# A helical minibinder against ribosome-recycling factor

The starting design was a 70-residue minibinder that laid its second helix along a helical face of its target, ribosome-recycling factor.

Target sequence: MNEQADMILLEIEEKMEKSLEALGREYAAVRTGRANPNILDRIMVSYYGVDTPLKQVASISVPEAQQLYIKPFDKSILKDIETAINTSSLELPPRNDGTGIRLTLPALTGERRRSLVKDVEKMAEAGKVAIRHIRRDGNEHLKKLGLTEDDEKGYLEDVQALTDAYVKKVDELTKEKSEELLDV

Starting binder: QNIAEDLRAKIEMAEPLIAALRAAAEALEREDDDDGEEKEERRREISRARIRIELLERRIARLRRRLARQ

Structure prediction before any mutation:
């Protein structure tokens, strides 16, 4: 076994994993019209003079598939929460009922859902291209190590197996997101 | 010749790594107390361990084929 070649193989795996994670983050940004408390993760509210994450000062629930409900632990900050949401980039108008804040996500049409699936498929293809680029660069590095013919062949086979595994993971992630988008 | 012993030693070194990776993956599969973000990271860790196991098994298979030619 060659320690330099094993390190290159580890680096290839890490780069492919980071590409898959980046793809997952791109998919998470594609809104499905279903409520997810994570869209509120970046909302900050001034509490006793300190900017505090919203989730630390309120409970966030999903009473319906397209609604988020924000109930402050301390009712005195209800208006401050409403203002923080209004000044945010969420573009979801808050409804204040005196006890909490209700956010309603707009519904997606069937045509819009299919358009988003096409966008997700384009992101998937770009992700696979990135993975194959990592394979190509990794193979070039391995070929420069002066390995025996048997060792080099074995490492190139390992890089191909990694590539196949991560392309399959892209397909699985893409199928999950597409089904989520088309679920009515 | 010593080629065969070198190949056997490499196989012998790889087998405990597979056992350790399997044990780690099984331990992670038993955990069930996370929020969605920690659960997703655990799923990725399990998946990475299984890929490493498969690569080590492929390496052992290659070493055994070379050993059989000795």
């Amino acid at each position: 076994m060659n320690e330099q070649a094993d390190m290159i193989l580890l680096e290839i795996e890490e780069k492919m994993e980071k590409s898959l994670e980046a793809l997952g983050r791109e998919y998470a940004a594609v809104r499905t019209g279903r409520a997810n408390p994570n869209i509120l993760d970046r909302i900050m509210v001034s509490y006793y003079g300190v900017d505090t994450p919203l989730k630390q000062v309120a409970s966030i629930s999903v009473p319906e598939a397209q609604q988020l409900y924000i109930k402050p632990f301390d009712k005195s900050i209800l208006k401050d929460i409403e203002t923080a949401i209004n000044t945010s980039s969420l573009e979801l108008p808050p409804r204040n009922d005196g006890t909490g804040i209700r956010l309603t996500l707009p519904a997606l049409t069937g045509e819009r859902r299919r358009s988003l699936v096409k966008d997700v498929e384009k992101m998937a293809e770009a992700g696979k291209v990135a993975i194959r680029h990592i394979r190509r660069d990794g193979n070039e590095h391995l070929k420069k190590l002066g390995l025996t013919e048997d060792d080099e062949k074995g490492y190139l086979e390992d890089v191909q197996a990694l590539t196949d595994a991560y392309v399959k993971k892209v397909d699985e992630l893409t199928k999950e997101k597409s089904e989520e988008l088309l679920d009515v | 010749q010593n080629i065969a012993e070198d190949l056997r030693a490499k196989i012998e070194m790889a087998e405990p790594l597979i056992a350790a990776l399997r044990a780690a993956a099984e331990a992670l599969e038993r955990e069930d107390d996370d929020d969605g973000e920690e659960k997703e990271e655990r799923r990725r860790e399990i998946s990475r361990a299984r890929i490493r196991i498969e690569l080590l098994e492929r390496r052992i298979a290659r070493l055994r084929r070379r050993l059989a030619r000795q």

Every structure and binding outcome here is a prediction, with no experimental measurement behind it.

At the center, the binder's I51 rested against target A165, Y166 and K169, and its L55 against target D158 and L162. On either side, binder arginines formed salt bridges with the target's many acidic residues, from E176 at one end to D150 at the other.

## Along the second helix

The first candidate combined E to S at position 31 with R to G at position 48, and was predicted to bind far worse. The binder's E31 had made no lasting contact, but R48 had paired with target E13 and leaned on E17. The new complex could not be placed reliably. Glycine removes that side chain and tends to loosen helices, a plausible cause, though neither swap was tried alone.

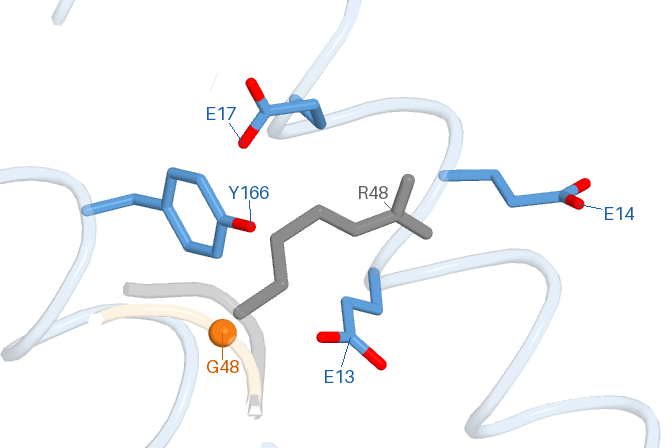
R to G at position 48, with the old side chain gray, the new residue orange, and target E13, E14, E17 and Y166 blue. Throughout, dashed lines are the polar contacts of just the one model drawn; the text goes by what most predictions agree on, which may be fewer bonds.

Swapping E to W at position 40 was computed to be favorable. The glutamate had found no steady partner, whereas tryptophan settled against target L173, probably extending the buried nonpolar surface. This candidate became the incumbent, the design on which further swaps were made.

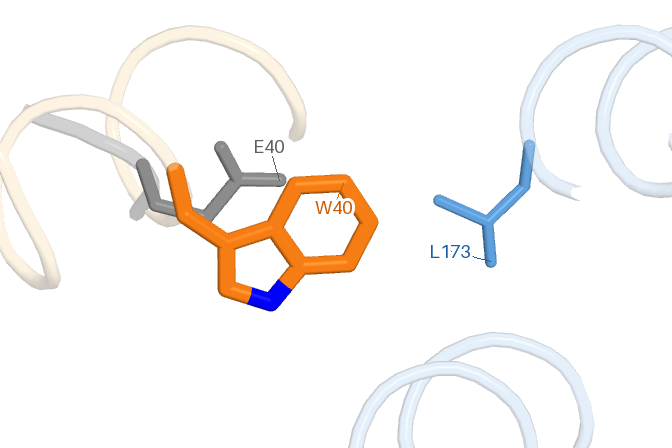
E to W at position 40, beside target L173.

With S to D at position 47 and E to M at position 54, the next candidate was predicted to bind better. A hydrogen bond to target K169 became a salt bridge from D47, and M54 reached target A161, which the glutamate had not engaged. Charge pairing, nonpolar packing or both may have helped, and both swaps were carried forward.

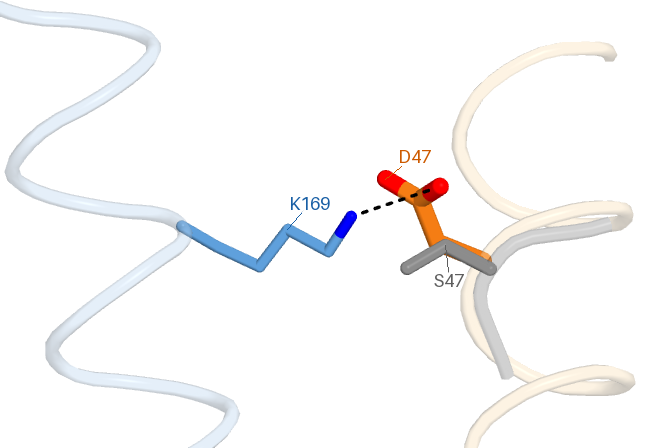
S to D at position 47, beside target K169.

## Around target D6 and D158

Changing R to K at position 62 and R to L at position 69 left predicted binding about the same. The binder's K62 preserved the contact with target G154 and the salt bridge to D158, while L69 gave up a bridge to target D150, which appeared dispensable. The incumbent stayed.

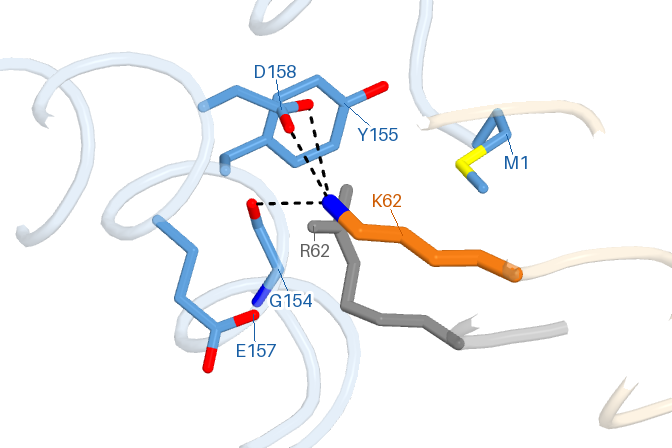
R to K at position 62, near target G154, E157 and D158.

On its own, R to Q at position 59 was computed to be roughly neutral and was not kept. Glutamine replaced the salt bridge to target D6 with a hydrogen bond and touched target M1, perhaps an even trade.

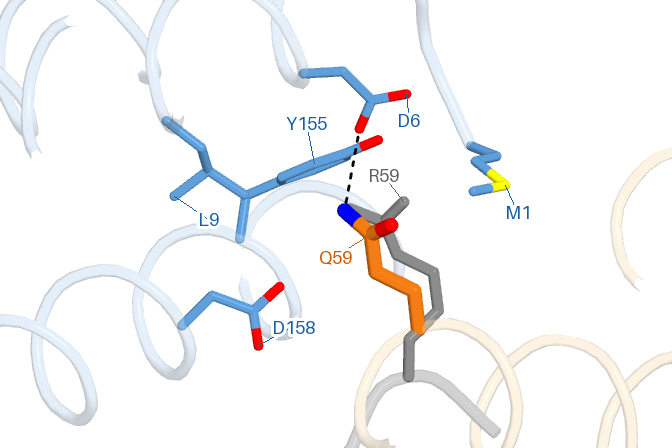
R to Q at position 59, near target M1, D6 and D158.

The pairing of R to P at position 62 with R to K at position 69 was computed to be strongly unfavorable. Neither new residue held on to the target, so their links to its G154, D158 and D150 disappeared. Since losing the bridge from position 69 had been tolerated before, suspicion fell on proline, which lacks the backbone hydrogen a helix needs.

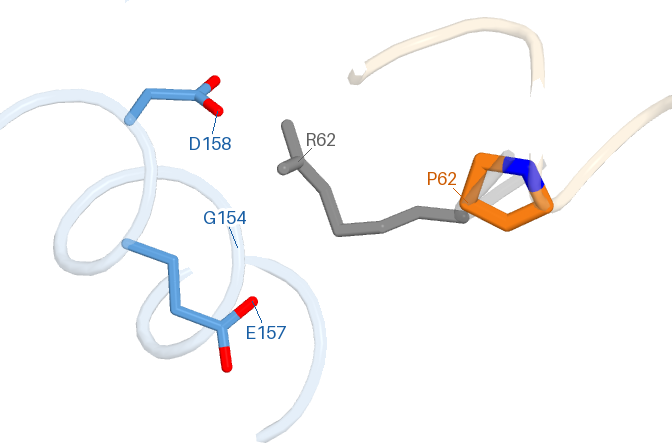
R to P at position 62, near target G154, E157 and D158.

A candidate carrying A to R at position 14 and R to Q at position 59 was predicted to bind better, and became the incumbent. From the binder's first helix, R14 took over the salt bridge to target D6, where alanine had made no contact. Q59 touched target M1 and hydrogen-bonded to D158, and the binder's L55 gained target L9. Because Q59 alone had been neutral, the gain pointed to R14, at least alongside that glutamine.

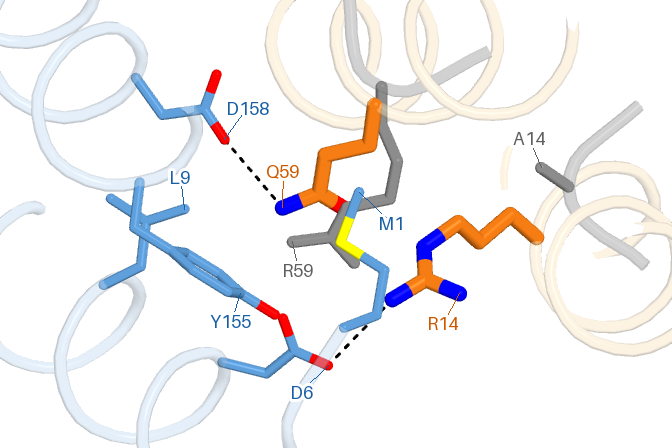
A to R at position 14 and R to Q at position 59, near target M1, D6, L9 and D158.

## The center of the interface and its flanks

Replacing D with Q at position 47 was computed to be unfavorable. The salt bridge to target K169 reverted to a hydrogen bond. Serine had offered the same kind of neutral contact, suggesting that this lysine was best met by a negative charge.

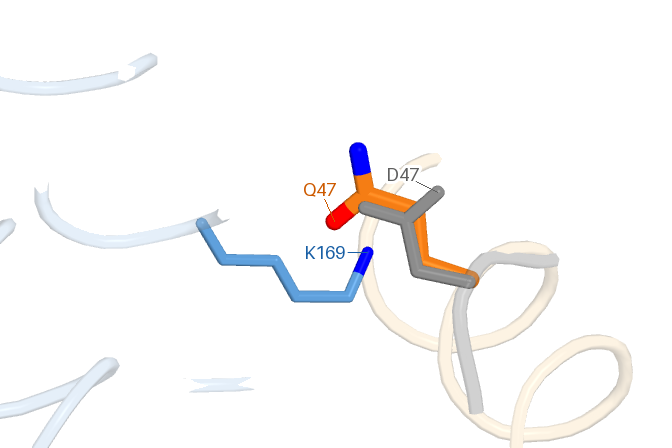
D to Q at position 47, beside target K169.

Predicted binding was far worse after L to Y at position 55 and R to K at position 62. No dependable bound arrangement emerged. Lysine at 62 had been tolerated earlier, so tyrosine was the likelier cause, perhaps too bulky for leucine's place among target L9, D158 and L162.

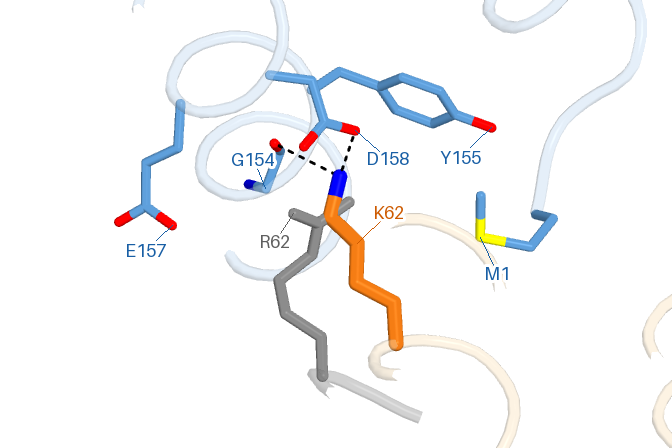
R to K at position 62, near target M1, G154, Y155 and D158.

Next came R to Y at position 43 with R to H at position 62, a candidate predicted to bind worse. Y43 lost the salt bridge to target E176, and H62 left target G154 and D158 for D150. Both swaps took positive charge away from acidic partners, and either could have been responsible.

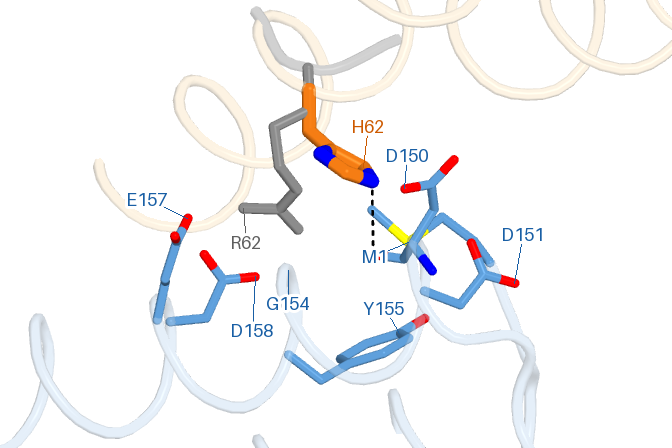
R to H at position 62, near target D150, G154 and D158.

Together, L to P at position 63 and R to V at position 66 were computed to be unfavorable. The binder's L63 had touched target M1 and its R66 had paired with target D151, and neither replacement kept a contact. Nearby binder residues Q59 and R62 lost interactions too, consistent with proline distorting the helix.

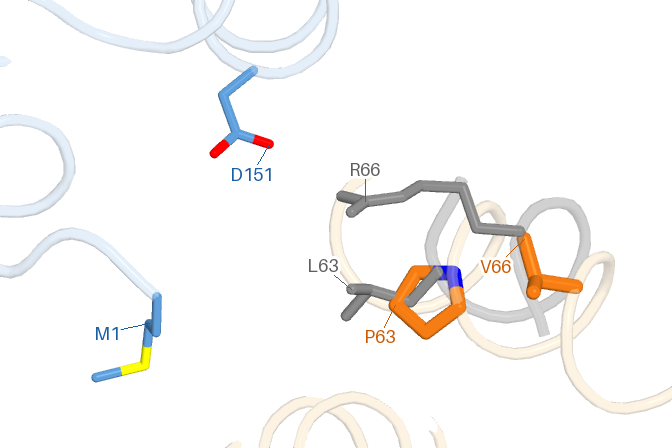
L to P at position 63 and R to V at position 66, near target M1 and D151.

## The first helix and the edges of the site

The candidate with R to Y at position 14 and D to N at position 35 was predicted to bind worse. Tyrosine offered nothing in place of the salt bridge to target D6, and the binder's Q59 slipped off target M1. Position 35 sat in a loop with no stable target contact either way, making position 14 the likelier source.

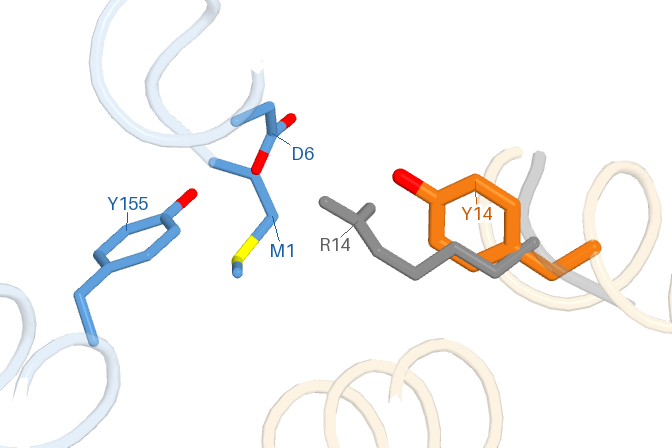
R to Y at position 14, near target M1, D6 and Y155.

Swapping R to E at position 43 and M to I at position 54 was computed to be unfavorable. The bridge to target E176 and the packing against target A161 both vanished. Glutamate may have been repelled by its acidic neighbors, and branched isoleucine may have lacked methionine's reach.

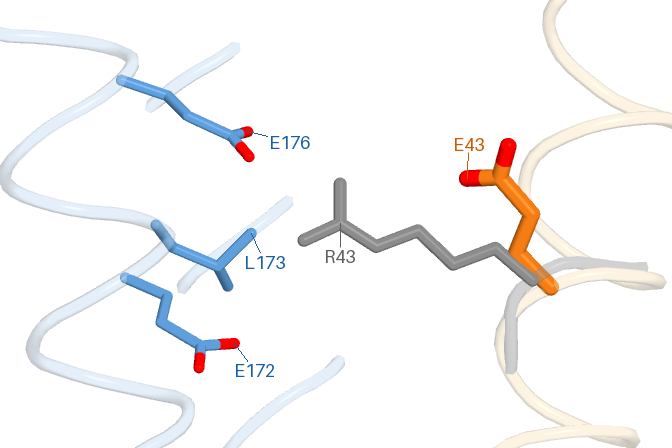
R to E at position 43, near target E172, L173 and E176.

For R to Y at position 66, predicted binding was essentially unchanged. Tyrosine traded the salt bridge to target D151 for packing against D150 and a hydrogen bond to its backbone, which may have compensated. The swap was not adopted.

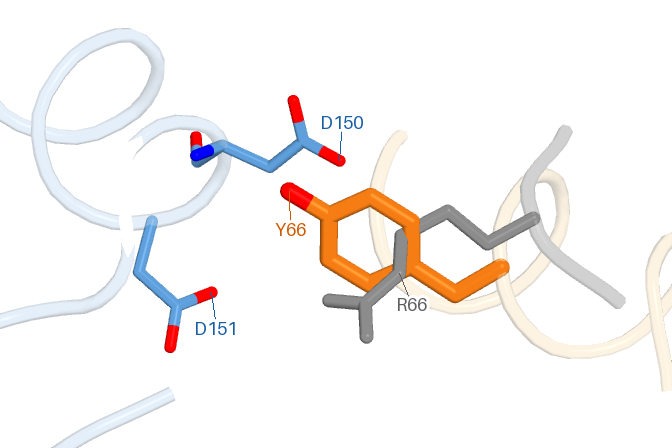
R to Y at position 66, near target D150 and D151.

With K to D at position 10 and R to T at position 44, the binder was predicted to bind worse. D10 still touched target M1, as lysine had, but the short T44 only grazed target E17, arginine's former salt-bridge partner. That loss, or the extra negative charge near an acidic target, could explain the result.

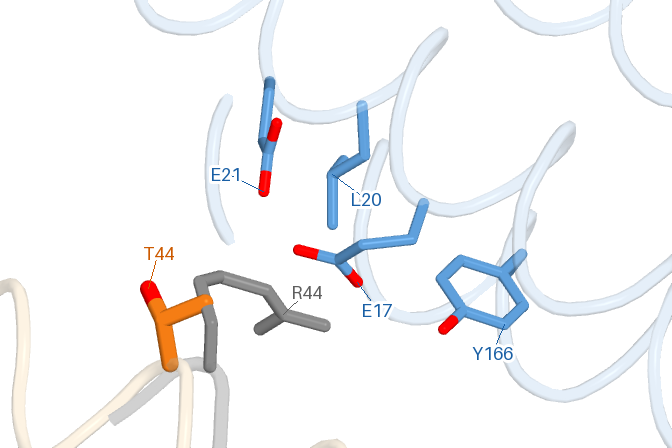
R to T at position 44, near target E17, L20, E21 and Y166.

Combining R to Q at position 14 with R to M at position 52 was computed to be unfavorable. M52 maintained the packing against target L10, while Q14 lost target D6 and merely brushed M1. This again suggested a preference for arginine at 14, although the second swap may have contributed.

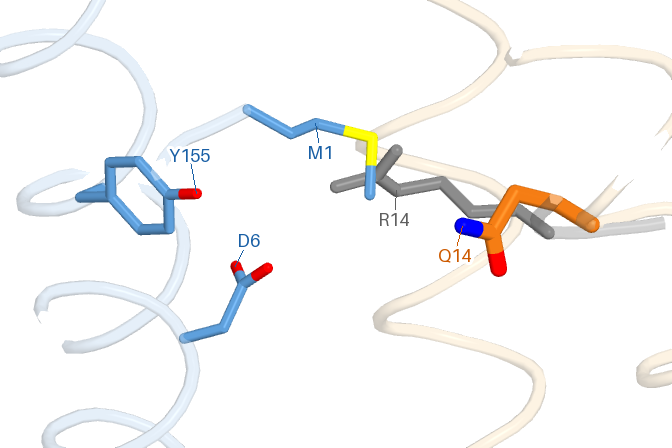
R to Q at position 14, near target M1, D6 and Y155.

A lone swap of R to L at position 58 made little difference to predicted binding, and the incumbent remained. Leucine gave up bonds to target E157 and D158 and scarcely reached A161. The binder's R62 picked up a salt bridge to target E157, possibly offsetting this. Its R14 also lost the bridge to target D6, so that contact alone may not explain the value of R14.

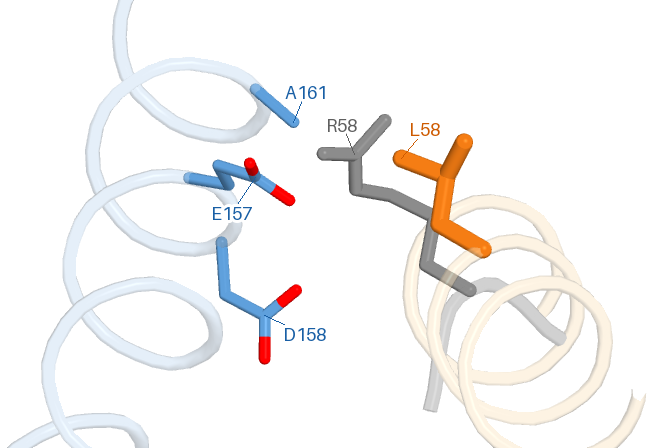
R to L at position 58, near target E157, D158 and A161.

A candidate with G to L at position 36 and Q to R at position 59 was predicted to bind worse. Position 36 engaged the target neither before nor after. The restored arginine lay against target Y155 without regaining D6, and binder positions 10, 59 and 63 all lost target M1. With R14 now present, a second arginine may have crowded this corner, though an effect of L36 could not be excluded.

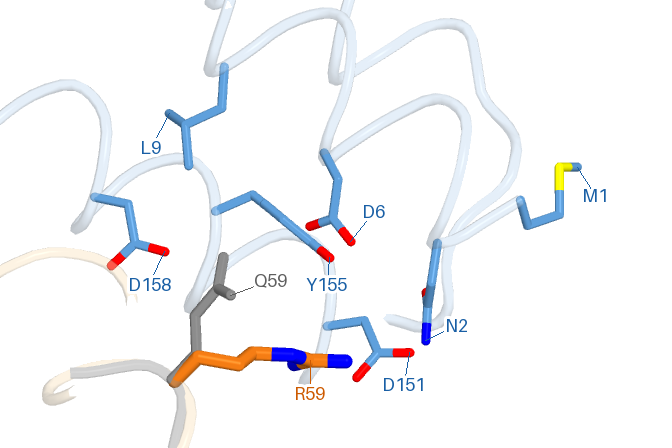
Q to R at position 59, near target M1, D6, Y155 and D158.

## The whole interface

The best design carried W40, D47, M54, R14 and Q59. It was predicted to bind far better than the start, with a confidently modelled interface.

Final binder: QNIAEDLRAKIEMREPLIAALRAAAEALEREDDDDGEEKWERRREIDRARIRIMLLERQIARLRRRLARQ

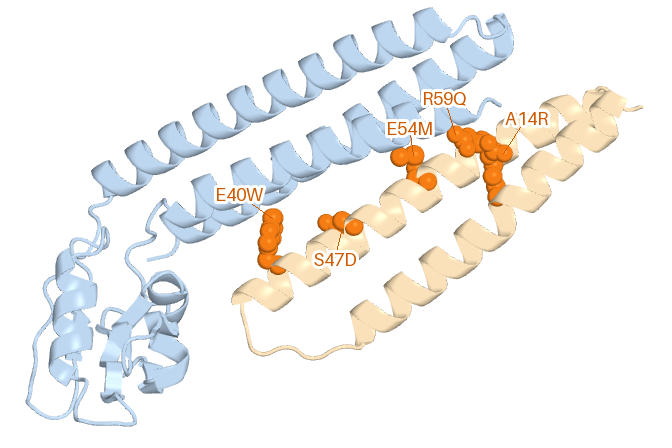
The final complex, with the target pale blue, the binder pale orange and side chains that differ from the start as orange spheres.

Against this target, the predictions favor a helix with a nonpolar center and charged flanks. On the binder, that means aliphatic I51 and L55 in the middle, M54 reaching target A161, and a large aromatic at 40 against target G24 and L173. Position 47 does best with an acid facing target K169. Long, positive side chains suit binder positions 14, 43, 44, 48 and 62, opposite target D6, E176, E17, E13 and D158 respectively, although most of that evidence came from paired swaps. Alongside R14, neutral glutamine appears to suit position 59, while 58, 66 and 69 each tolerated an uncharged replacement.

The same predictions argue against proline or glycine in the contacting stretch of the helix, a bulky ring at 55, and stripping positive charge from the main salt bridges.